Reshaping a minibinder against a bacterial ArsR-type protein

The starting design is a 92-residue helical minibinder that rests mainly its first and fifth helices against the target, a bacterial HTH arsR-type domain-containing protein. All structures and outcomes here are computed rather than measured, so real binding may differ.

Target sequence: MPPACCTIDLDGAERERFTGMLKAAGNPVRFEILSFLVTHPGCITGDIVSHLPIAQATVSQHLKVLRTAGWIEGEIEGPAVCYSLSADAIAWFRLTVARIF

Starting design: SEREERIVRAAEELYDELEDDEDRGSFFALVFAALARRRMPPLFESPRFREFFRRHRAAARRYFIEAGGEDEEEFEEFFLSQFEFFALIMDR

Here is the predicted structure of the unmutated complex.
């Protein structure tokens, strides 16, 4: 019997992940980082700092929040870390949105 | 339609679970992108969706300003760029 009203059918861990991703993407600076990485995958921190005229330490803090939330992955490439959107996390996010909307 | 009302109720429930304006900053752009992707009837045909959006868009604007945004024109640009971002990742 289908429910009479639409409820979010996510368990506790799924809800935490989904809402954490929304929170991380809601900040204007973090959003600009995400938007930049959509079109420039594999960028190092210096590339992001050059795009955003804010201090490198501040960019690094935002990258940590985005990585912790699951939006981005970092890979060590020599002395630098290359950042890109996490394809697995984005696929999960897309499917989760489709379950709700 | 019944489907549209169920979607709006799910959006309201999730919005309430996000707890504060910081958590809700990108929510409306996501909802618009999801609905546009499904090729649903125009979003503005549903009075319930229009009321939900109107009420909660103001909250998103307050968060944007509190986070360092300067004015309403910048908020509109920010909202549109969020819509485009979510539309892109929904197609990937």
């Amino acid at each position: 019997m289908p429910p009479a009203c639409c409820t979010i059918d996510l368990d506790g861990a799924e809800r935490e992940r989904f809402t954490g991703m929304l929170k991380a993407a809601g900040n204007p600076v973090r959003f600009e980082i995400l938007s930049f990485l959509v079109t420039h995958p594999g960028c190092i921190t210096g590339d992001i700092v050059s795009h955003l005229p804010i201090a490198q330490a501040t960019v690094s803090q935002h990258l940590k929040v985005l990585r912790t939330a699951g939006w981005i992955e970092g890979e060590i490439e020599g002395p630098a870390v290359c950042y890109s959107l996490s394809a697995d996390a984005i696929a999960w996010f897309r499917l989760t949105v489709a379950r709700i909307f | 339609s019944e489907r549209e009302e169920r979607i709006v109720r799910a959006a309201e429930e999730l919005y309430d679970e996000l707890e504060d304006d910081e958590d809700r900053g990108s929510f409306f752009a996501l909802v618009f992108a999801a609905l546009a992707r499904r090729r649903m009837p125009p979003l503005f045909e549903s009075p319930r969706f229009r009321e939900f959006f109107r009420r909660h868009r103001a909250a998103a604007r307050r968060y944007f300003i509190e986070a360092g945004g300067e004015d309403e024109e910048e908020f509109e640009e920010f909202f549109l760029s969020q819509f485009e971002f979510f539309a892109l990742i929904m197609d990937r």

The binder's first helix meets target Ile8, Arg15, Phe18 and Phe101. Its second also reaches Phe101, its fourth lies near target Pro28, and its fifth covers a hydrophobic surface including target Phe31, Trp71 and Phe93.

What does A10N+A11S+E13Q+D23Q do? Binder Glu13 hydrogen-bonds to the backbone of target Ile8, while the other three only graze the target. This design is predicted to bind more tightly and becomes the current lead. Binder Gln13 loses that bond, but Asn10 rests on target Ile8 and bonds to the Ile100 backbone. Target Lys23 gains contact with binder Gln23 and a salt bridge to Asp20. Any of these gains could contribute.

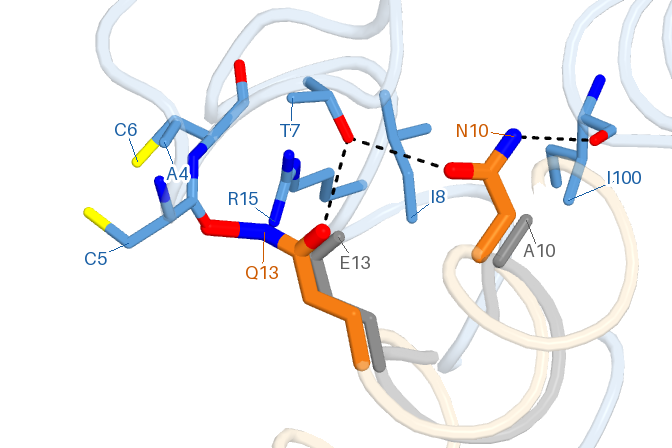
E13Q+A10N near target Ile8 and Ile100, with old side chains gray, new ones orange and target residues blue. These views use one predicted model apiece and draw its polar contacts as dashes; the discussion ignores those that don't recur across predictions.

How does L14E+F64L+F85L fare? Binder Leu14 touches target Ile8 and Phe18, binder Phe64 meets Pro28, and binder Phe85 spans Phe31, Leu34, Val38 and Trp71. The changes are predicted to impair binding severely, and no reliable pose emerges. A charge among hydrophobic groups and the loss of two rings are all plausible causes.

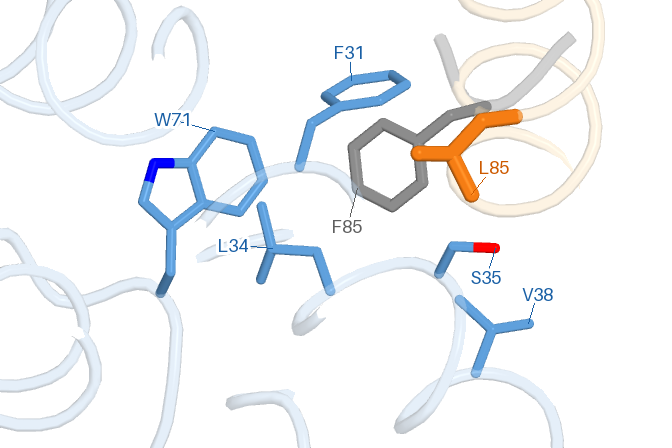
F85L among target Phe31, Leu34, Val38 and Trp71.

What follows from N10G, which removes the side chain touching target Ile8 and Ile100? Predicted binding weakens. Glycine only brushes Ile8 and loses the hydrogen bond, suggesting that the amide is useful, though glycine may also loosen the first helix.

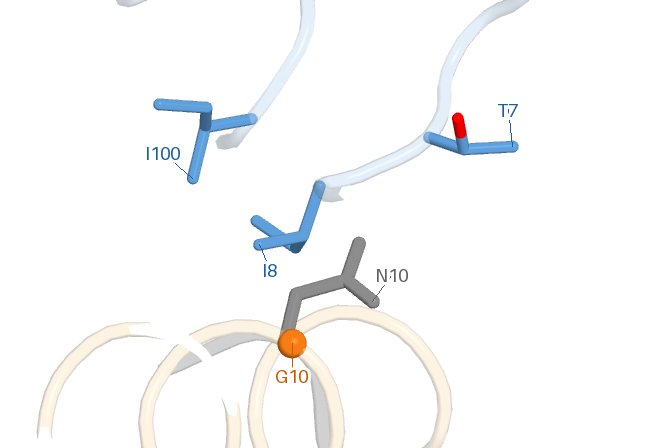
N10G beside target Ile8 and Ile100.

What about S11L, where the binder's serine hardly reaches target Phe101? The design is predicted to bind more weakly. Leucine does settle against that ring, but binder Phe27 loses it, and binder Glu22 loses its salt bridge to target Arg30. The added bulk probably displaces its neighbors.

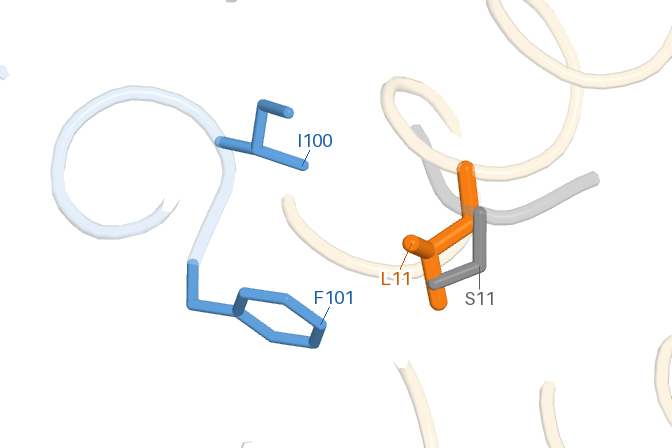
S11L beside target Ile100 and Phe101.

What happens with Y63L+M90A, given that binder Tyr63 hydrogen-bonds to target Asn27 and binder Met90 leans on Val97? The pair is predicted to impair binding. Both shorter side chains make only glancing contact, so lost packing may outweigh a new bond from binder Glu22 to target Asn27.

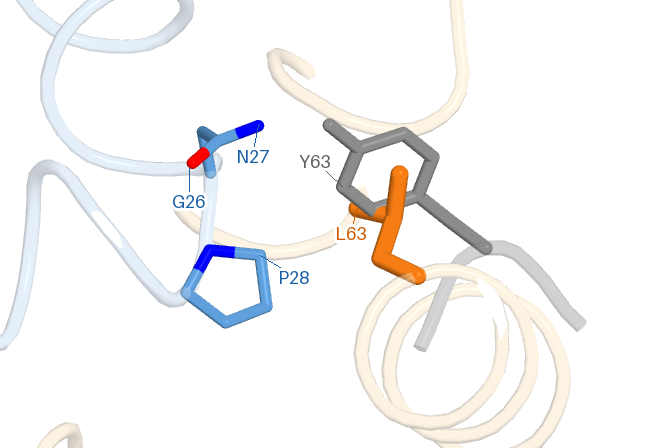
Y63L near target Gly26, Asn27 and Pro28.

How does L14P+E17K+E22K+F86Q compare? Binder Leu14 and Phe86 cover hydrophobic patches, while the two glutamates pair with target Arg15 and Arg30. Predicted binding is far weaker, with no dependable pose. Proline may break the helix, lysines may repel the arginines, and glutamine may suit target Phe93 poorly, but these effects cannot be separated.

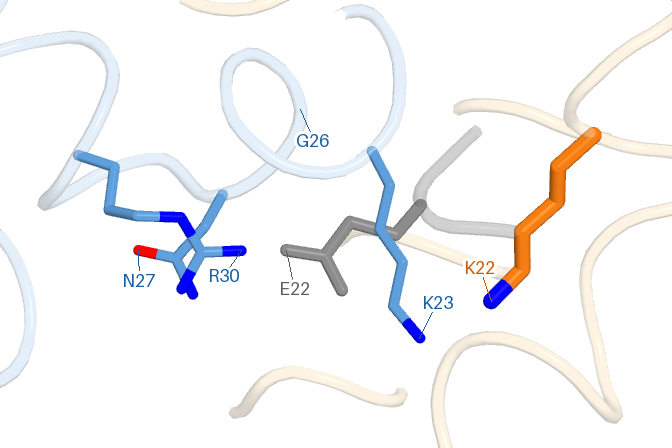
E22K laid onto the earlier design's pose, near target Lys23 and Arg30.

What does I7L+F86I do, where the old residues touch target Phe101 and Phe93 respectively? It is predicted to impair binding greatly, leaving the binder's placement uncertain. Both changes preserve hydrophobicity, so shape probably matters at one or both sites.

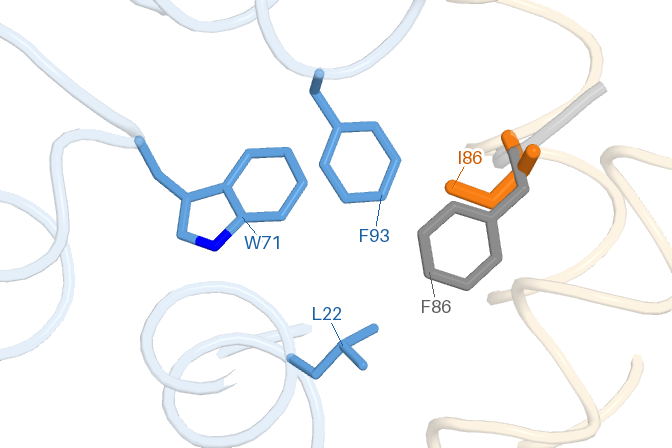
F86I near target Leu22, Trp71 and Phe93.

And F85W+F86Y, which enlarges the fifth-helix rings lying over target Phe31, Trp71 and Phe93? This design is predicted to bind more weakly. Both rings keep their partners, and tryptophan adds a hydrogen bond to the backbone of target Leu34. However, contacts elsewhere with target Pro28 and Ile90 disappear, perhaps because the larger rings shift the binder.

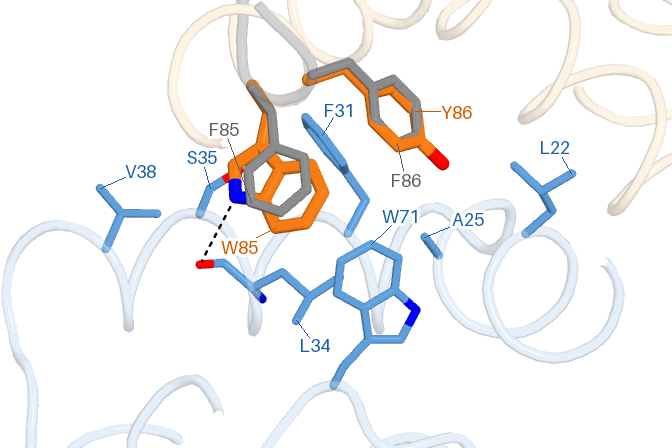
F85W+F86Y among target Phe31, Leu34 and Trp71.

What comes of F27L, at a second-helix ring pressed against target Leu22 and Phe101? The change is predicted to improve binding and joins the current lead. Leucine only skims those residues, while binder Arg3 reaches Phe101 and binder Glu22 pairs with target Lys23. The local contacts do not explain the gain, though relief of crowding might.

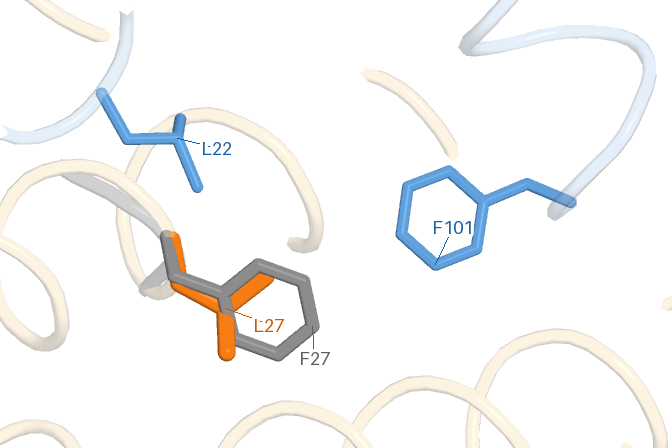
F27L beside target Leu22 and Phe101.

How does A34G+S81D turn out, when binder Ala34 touches target Phe101 and binder Ser81 touches Phe31? Much weaker binding is predicted. Glycine makes no lasting contact, and aspartate, still against Phe31, sits close to target Glu32. Lost packing and charge repulsion may both contribute.

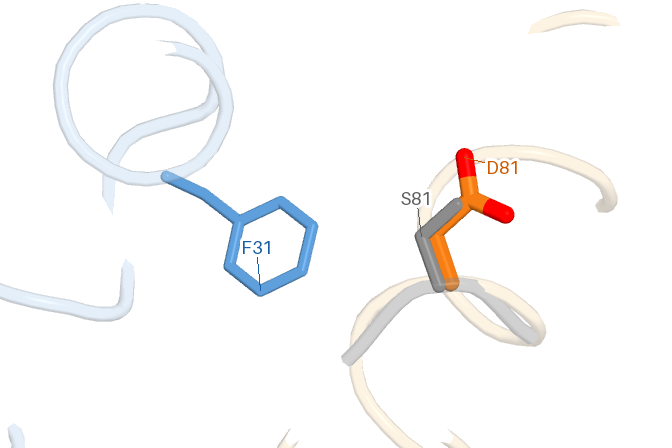
S81D beside target Phe31.

What about A34I+R92Q, which changes that same alanine and the terminal arginine that contacts target Arg94? The design is predicted to bind more tightly, and both changes are kept. Glutamine scarcely meets Arg94, but isoleucine spans target Val97 and Phe101. Fuller hydrophobic packing is a likely reason, although neither change is tested alone.

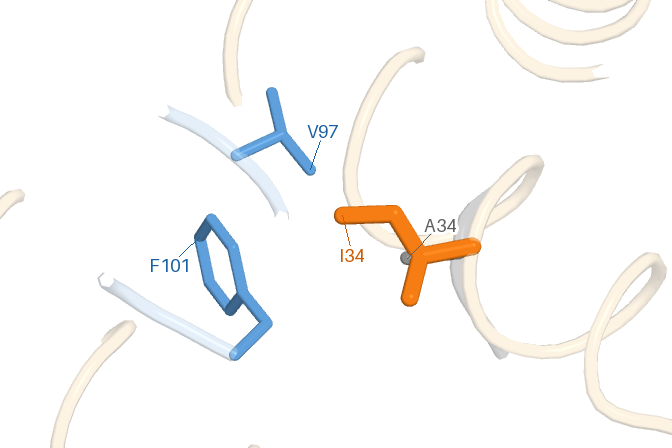
A34I beside target Val97 and Phe101.

What is the effect of Q13E+L30K+F86I? Binder Gln13 hydrogen-bonds to target Ala4 and Thr7, binder Leu30 nestles among Phe18, Phe93 and Val97, and binder Phe86 meets Phe93. Predicted binding falls sharply, and no pose is trustworthy. Burying lysine is probably costly, and F86I is again a suspect.

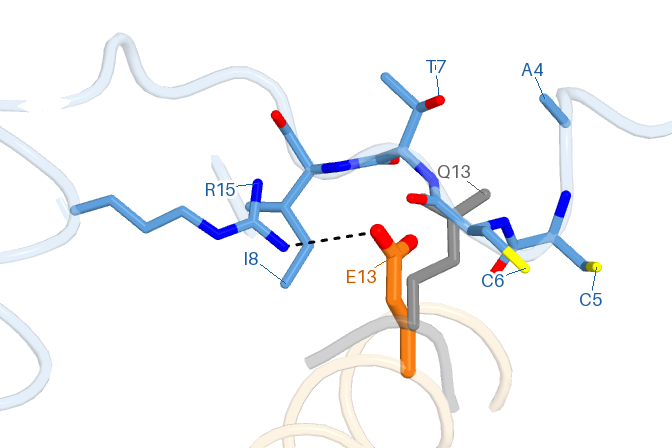
Q13E near target Ala4, Thr7 and Ile8.

Where does N10L+L18N+L30W lead? It replaces the binder's amide bonded to target Ile100, a loop leucine on target Thr19, and that same Leu30. The set is predicted to impair binding heavily, with no clear placement. Leucine cannot supply the amide's bond, and tryptophan may overfill its pocket.

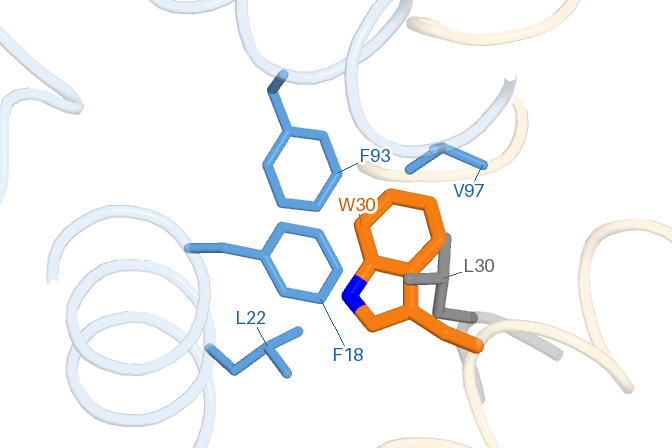
L30W laid onto the earlier design's pose, among target Phe18, Phe93 and Val97.

How does Q23Y+R38W+F86W fare? Binder Gln23 and Arg38 bond to the target backbone at Thr19 and Phe101, and binder Phe86 rests on Phe93. The design is predicted to bind far more weakly. Binder Trp86 touches more of the target, but both bonds vanish, as does one from binder Ser26. The large rings may prevent close seating.

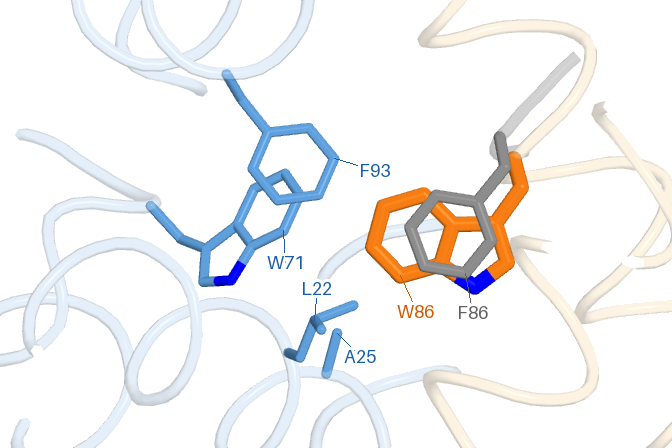
F86W among target Leu22, Ala25, Trp71 and Phe93.

What does P41D+Y63A+M90L do? Binder Pro41 has no stable target contact, Tyr63 bonds to target Asn27, and binder Met90 lies against Phe93, Arg94 and Val97. These changes are predicted to improve binding, giving a new current lead. Neither aspartate nor alanine holds the target, and leucine keeps only Val97. Elsewhere, binder Glu22 bonds to Asn27, and binder Ile7 and Phe86 gain target Phe101 and Trp71. The binder may settle better overall, but the contacts leave the cause unclear.

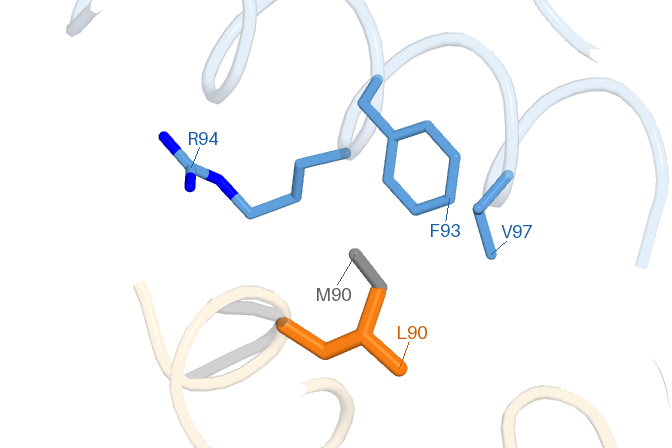
M90L near target Phe93, Arg94 and Val97.

What happens with I7V+R38N, where both old residues contact target Phe101? Predicted binding is about the same, so the current lead stays. Valine preserves the packing. Asparagine loses the backbone bond, but binder Arg3 forms one, possibly compensating.

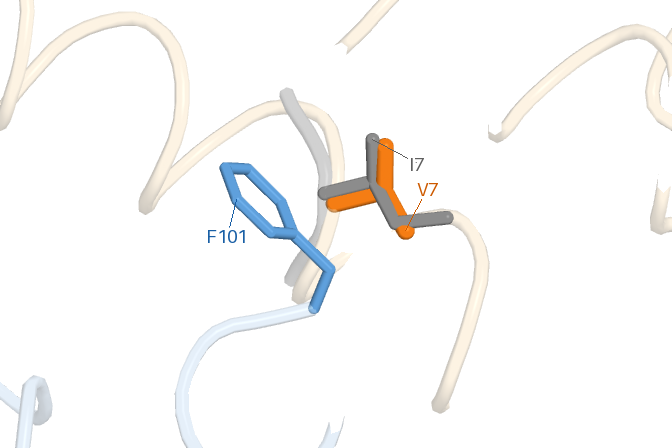
I7V beside target Phe101.

The best design carries A10N+A11S+E13Q+D23Q+F27L+A34I+P41D+Y63A+M90L+R92Q and is predicted to bind far more tightly than the start, with a confidently modelled interface.

Final design: SEREERIVRNSEQLYDELEDDEQRGSLFALVFAILARRRMDPLFESPRFREFFRRHRAAARRAFIEAGGEDEEEFEEFFLSQFEFFALILDQ

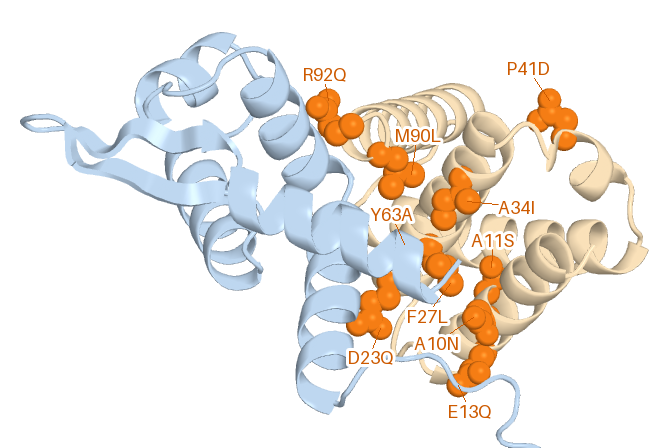
The final complex, with the target pale blue, the binder pale orange and side chains that differ from the start as orange spheres.

Against this target, the predictions favor closely fitted hydrophobic side chains. Aliphatic residues at binder positions 7, 14, 30, 34, 89 and 90 cover target Ile8, Phe18, Phe93, Val97 and Phe101, while phenylalanines at 64, 78, 85 and 86 cover target Pro28, Phe31, Trp71 and Phe93. Around this core they favor polar partners for the target backbone, such as binder Asn10, Gln23 and Ser26, and acids at 17, 20 and 22 facing target Arg15, Lys23 and Arg30.

They also prefer serine to leucine at binder position 11, leucine to phenylalanine at 27, and asparagine to glycine at 10. Less certainly, because the changes come in groups, they argue against charges at 14 or 30, an acid at 81, glycine at 34, and replacing the binder's Phe85 or Phe86 with either smaller or larger side chains.